Designing a minibinder against a DNA packaging protein

The target was a DNA packaging protein, or possibly one domain of it.

Target sequence: MKQHMRIDNDVDNDLITSYQESAINYVVNAVGGCSDDDFYKENKEFNLAVRMLTDQYYRERTASTMNKATEVAYGVQSIILQLKPAYRNWRQEKNANISDRES

Starting binder sequence: SKLEIVEHAREMAEKIPDPEAREEVLRVVDRAEEVVRRYAASGGGSSEEIRRAAREVIAEVERLIRKYAGDVYAQPPLHVLRNVAKSLLN

All structures and binding outcomes described here were predicted by computer, and none was measured.

The first design carried A69->N + H79->L and was computed to be highly unfavorable. In the starting binder, loop residue A69 touched the target's N29 and made a backbone hydrogen bond to it, while H79 in helix 4 lay against the target's S18, E21, S22 and N25. Leucine may be a poor match for that polar patch, but the mutant could not be placed reliably on the target, and either mutation could have been responsible. The starting binder remained the working design.

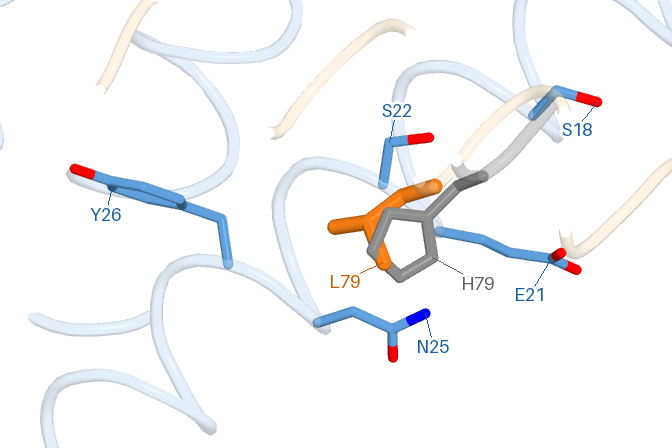
H79->L near target S18, E21, S22 and N25, with the old side chain gray, the new one orange and target residues blue. Throughout, dashed lines are the polar contacts of just the one model drawn; a bond that most other predictions lack is treated as absent in the text.

I5->N + P76->W was predicted to be very damaging, again with no dependable binding position. The binder's I5, in helix 1, had rested on the target's V11 and D14, and P76, in helix 4, had sat against target Y19 and Y57. Asparagine probably gave up a useful nonpolar contact, and tryptophan may have been too large for the space beside the tyrosines. Neither was kept.

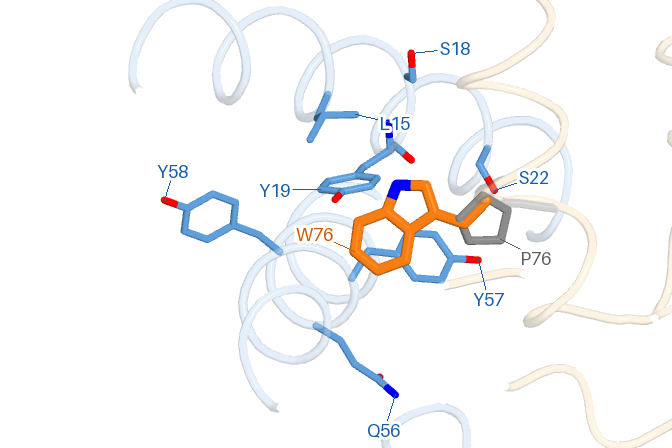
P76->W, laid onto the earlier design's pose, near target Y19, S22 and Y57.

A69->E + G70->Y + Y73->Q was inferior by the score and was dropped. The binder's E69 still touched target N29 but lost the backbone hydrogen bond, and the tyrosine at loop position 70 only grazed target Y26. In helix 4, Y73 had leaned on the target's T70 and bonded to its backbone, whereas glutamine made only fleeting contacts. The larger loop residues seemed to offer nothing in return for these losses.

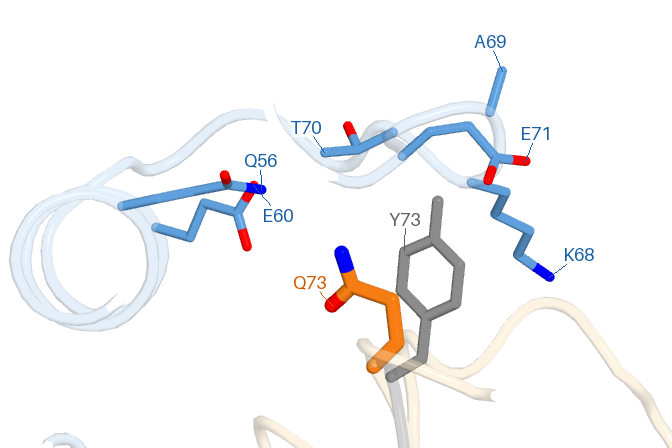
Y73->Q near target Q56, E60 and T70.

V72->I + Y73->L was predicted to be tolerated, with no real gain, so the working design stayed as it was. At binder position 72, in helix 4, isoleucine kept valine's contacts with target Y26, L53 and Y57 and its backbone hydrogen bond to Y57, losing only the contact with the target's own V72. The binder's L73 made no lasting contact, which suggested that the tyrosine's hold on target T70 was dispensable.

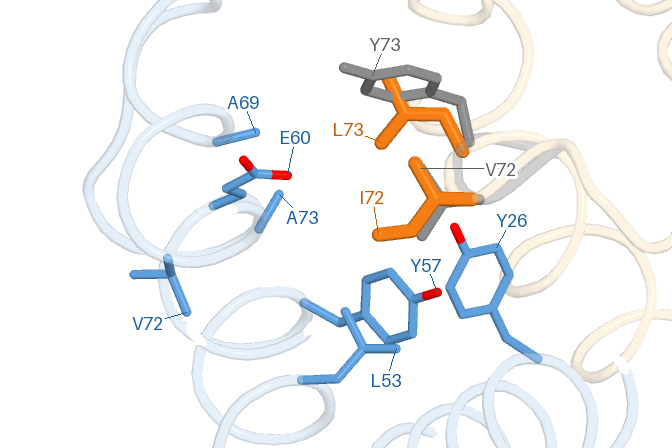
V72->I + Y73->L near target Y26, L53, Y57 and V72.

With K15->R + P76->K, predicted affinity was far lower, and no reliable complex emerged. The binder's K15, in helix 1, had hydrogen-bonded to the backbone of target E60. Arginine is a fairly conservative substitute, so suspicion fell more on the long, charged lysine replacing a compact proline against target Y19 and Y57. That remained an inference, and both mutations were discarded.

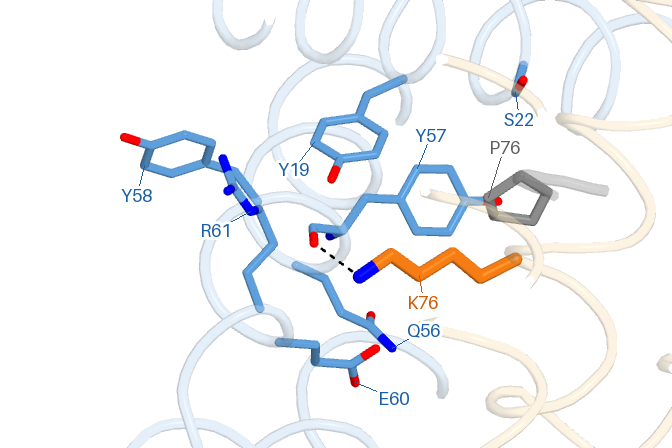
P76->K near target Y19, Y57 and R61.

I5->L + V72->P was computed to be favorable and became the working design. The binder's L5 kept target V11 and D14 and also reached L15, extending the nonpolar contact. P72 gave up side-chain contact with target L53 and Y57, but kept Y26, V72 and the backbone bond to Y57. Proline often suits the start of a helix and may have steadied helix 4. Elsewhere, binder E4 met target V11, and binder Q75 and P76 settled against target S22. The two mutations' shares of the gain could not be separated.

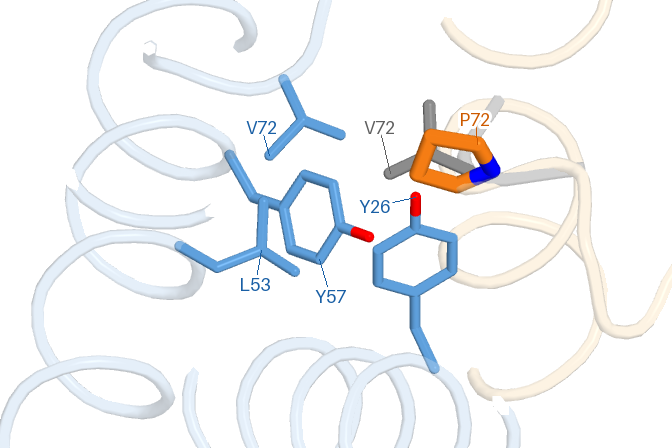
V72->P near target Y26, L53, Y57 and V72.

I65->L + A69->L was expected to hurt and was not adopted. Binder position 65, in helix 3, only brushed target N25 with either side chain, and L69 touched target N29 as alanine had. Binder Q75 and H79 even gained hydrogen bonds to target S22, so the contacts did not explain the decline.

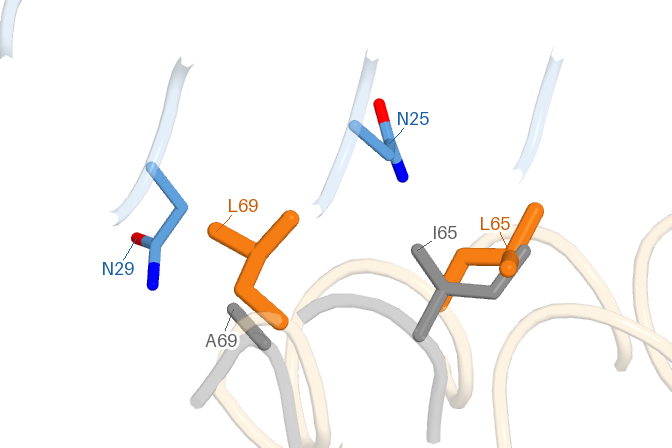
I65->L + A69->L near target N25 and N29.

M12->D + A69->G was predicted to be advantageous, and both mutations entered the working design. In helix 1, the binder's M12 had simply rested on target Y19, whereas aspartate hydrogen-bonded to it. In the loop, glycine exchanged alanine's contact with target N29 for a backbone hydrogen bond. Having no side chain may have let the loop approach N29 more easily, though either new bond could have driven the improvement.

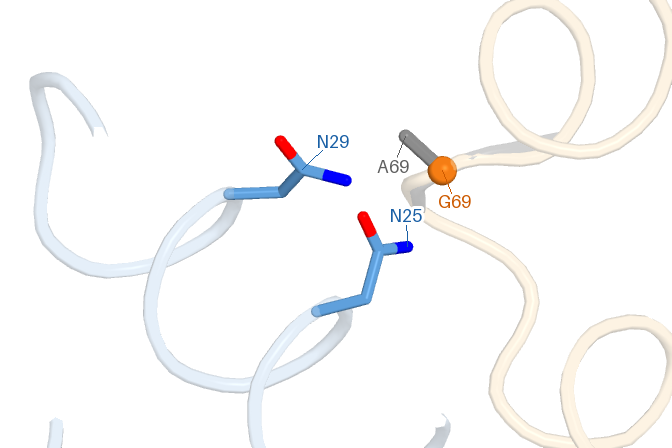
A69->G near target N25 and N29.

K15->H + G69->Y + P72->F was far inferior by the score and was rejected. The binder's K15 had been bonding to the backbone of target E60 and R61 and lying against K68, but histidine touched only target T62. Binder Y69 lost the backbone bond to target N29. F72 kept proline's contacts and added packing against target L53 and Y57, yet the extra nonpolar contact did not rescue the design, perhaps because the lost hydrogen bonds mattered more.

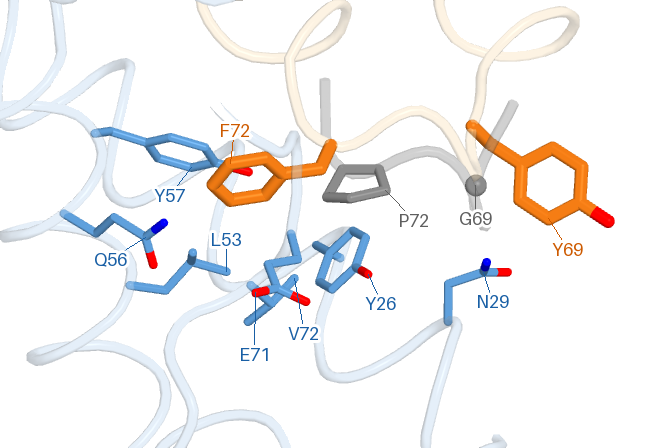
G69->Y + P72->F near target Y26, N29, L53 and Y57.

K15->E + V80->I left predicted affinity about the same and was not carried forward. The binder's E15 lost the bonds to the backbone of target E60 and R61, but bonded to target T65 and stayed against K68. That target loop apparently offered alternative partners, even for the opposite charge. In helix 4, I80 rested on target L15 and S18 just as valine had.

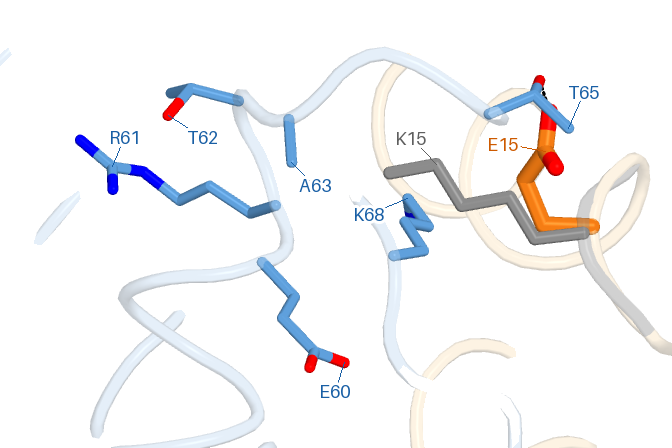
K15->E near target E60, R61, T65 and K68.

E4->D + L5->F was computed to be unfavorable and was set aside. Both helix 1 positions lost touch with target V11: D4 had no stable contact left, and F5 kept only target D14 and L15. Aspartate was probably too short to reach, and a flat ring may have fitted this spot less well than a branched aliphatic side chain.

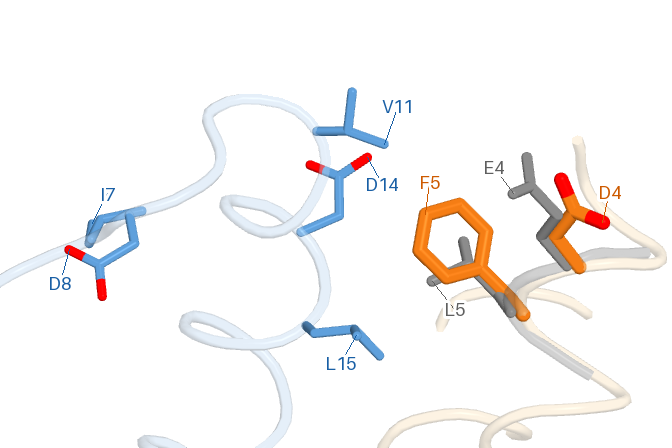
E4->D + L5->F near target V11, D14 and L15.

Predicted affinity was also lower for H8->K + P72->D, so the working design was unchanged. In helix 1, K8 touched target L15 as histidine had. The binder's D72 lost the backbone bond to target Y57 and put a charge against target Y26, Y57 and V72, a plausible cost on such a nonpolar surface. Despite some new packing on target R61 and Y19, binder K15 lost its bond to the R61 backbone and binder Q75 its packing on target S22.

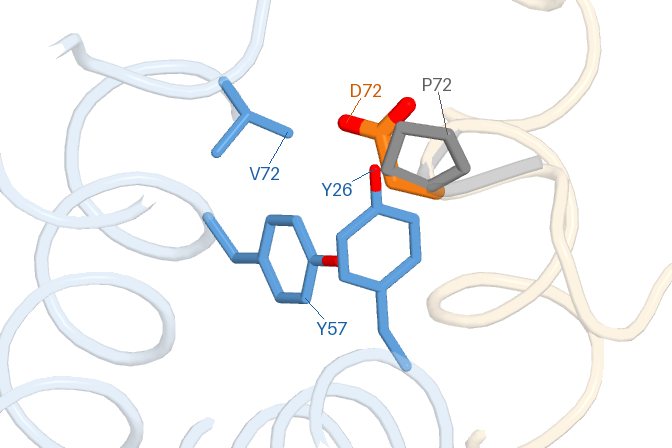
P72->D near target Y26, Y57 and V72.

S1->F + V80->M was expected to hurt severely and was discarded. The binder's first residue only skimmed target V11 in either form. M80 kept target L15 and S18 and reached Y19, while binder L5 slipped off target V11. The longer methionine may have nudged the helices out of place, but these modest contact changes did not account well for so large a drop.

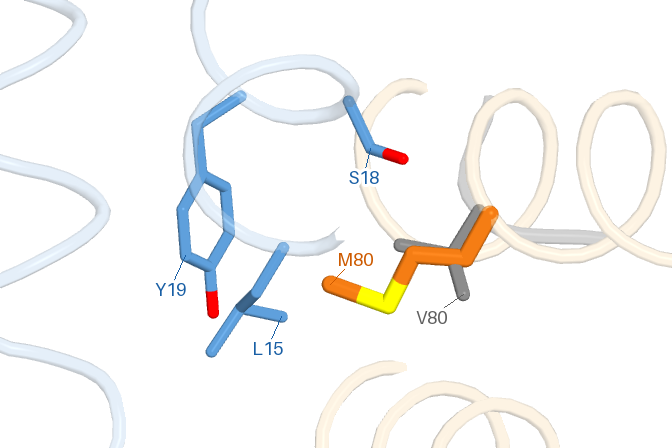
V80->M near target L15, S18 and Y19.

P72->Q + Q75->M + R82->W, all in helix 4, was predicted to be highly damaging and was not kept. The binder's Q72 held only target Y26, losing V72 and the backbone bond to Y57. M75 lay against target N25, where glutamine had packed on S22. R82 had formed a salt bridge with target E21, which uncharged tryptophan hardly reached. The helix probably suffered from being loosened at several points at once.

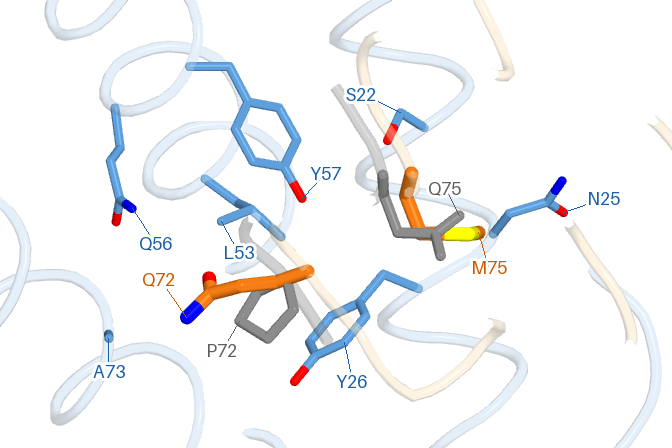
P72->Q + Q75->M near target S22, N25, Y26 and Y57.

D12->H + Y73->A + V80->I was superior by the score and became the working design. The binder's H12 kept the hydrogen bond to target Y19 and added packing against Y19 and R61, as a polar ring can. A73 gave up the tyrosine's bonds to the backbone of target T70 and E71. Binder K15 lost its bond to target R61 but gained packing and a backbone-to-backbone bond with target A69, perhaps using room the tyrosine had vacated. Binder I80 kept valine's contacts, and Q75 gained a backbone bond to target S22. No single mutation could be credited.

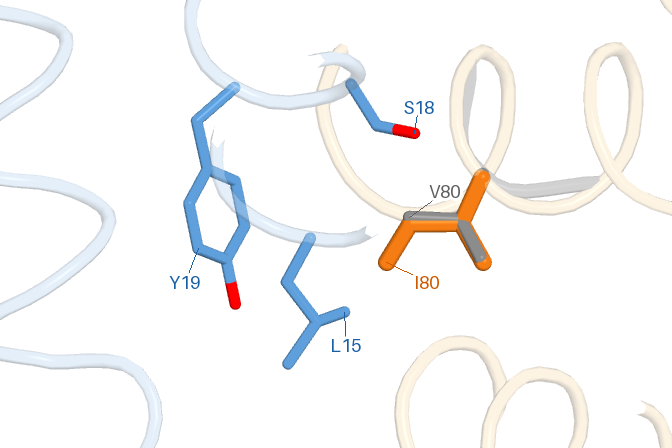
V80->I near target L15, S18 and Y19.

L5->G + I65->F was computed to be strongly unfavorable and was dropped. Glycine removed the binder's contacts with target V11, D14 and L15 and may also have weakened helix 1, while F65 still only brushed target N25. Although binder Q75 gained some packing, other losses spread widely: E4 left target V11, I80 left target S18, and G69 lost its bond to target N29. This fitted a role for L5 as an anchor.

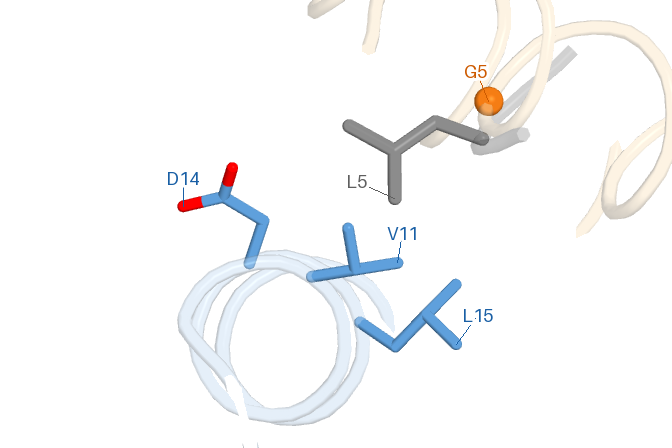
L5->G near target V11, D14 and L15.

With Q75->S + R82->K, predicted affinity was lower, and neither mutation was retained. The binder's Q75 had engaged both target S22 and N25, whereas the shorter serine bonded only to S22. K82 kept the positive charge but not the salt bridge to target E21, suggesting that arginine's reach and shape mattered. Binder K15 and P76 also lost some of their target contacts.

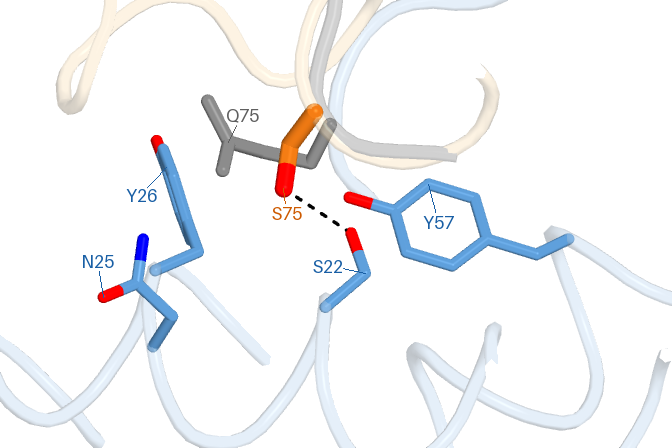
Q75->S near target S22 and N25.

The best design overall was therefore the one carrying I5->L + M12->H + A69->G + V72->P + Y73->A + V80->I relative to the start. It was far superior to the starting binder by the score, and its interface was predicted with confidence.

Final binder sequence: SKLELVEHAREHAEKIPDPEAREEVLRVVDRAEEVVRRYAASGGGSSEEIRRAAREVIAEVERLIRKYGGDPAAQPPLHILRNVAKSLLN

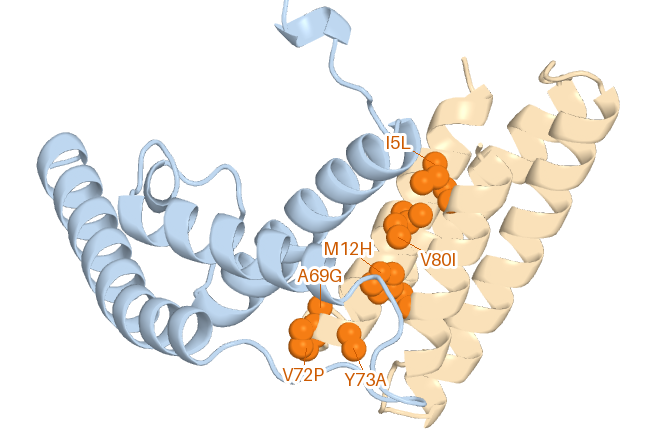
The whole final complex, with the target pale blue, the binder pale orange and side chains that differ from the start as orange spheres.

Since mutations always came in groups, the preferences at individual positions were inferences. In helix 1, the predictions favored leucine at binder position 5 against target V11, D14 and L15, supported by E4 and H8. They also favored a residue at 12 that could both bond to and pack on target Y19, as histidine did. Binder K15 engaged the target loop from E60 to A69, though glutamate appeared tolerable there. At binder position 69, they favored glycine with its backbone bonded to target N29.

In helix 4, the predictions favored compact nonpolar residues at binder positions 72, 76 and 80: proline against target Y26 and V72, proline against target Y19 and Y57, and isoleucine or valine against target L15 and S18. The target's polar strip of S18, E21, S22 and N25 was served by binder Q75, H79, R82 and the never-mutated N83, while position 73 could be small. The changes to avoid, going by the designs that fared worse, were glycine, asparagine or phenylalanine at binder position 5, anything larger than alanine at 69, polar or aromatic residues at 72, large ones at 76, methionine at 80, and replacements for Q75, H79 or R82.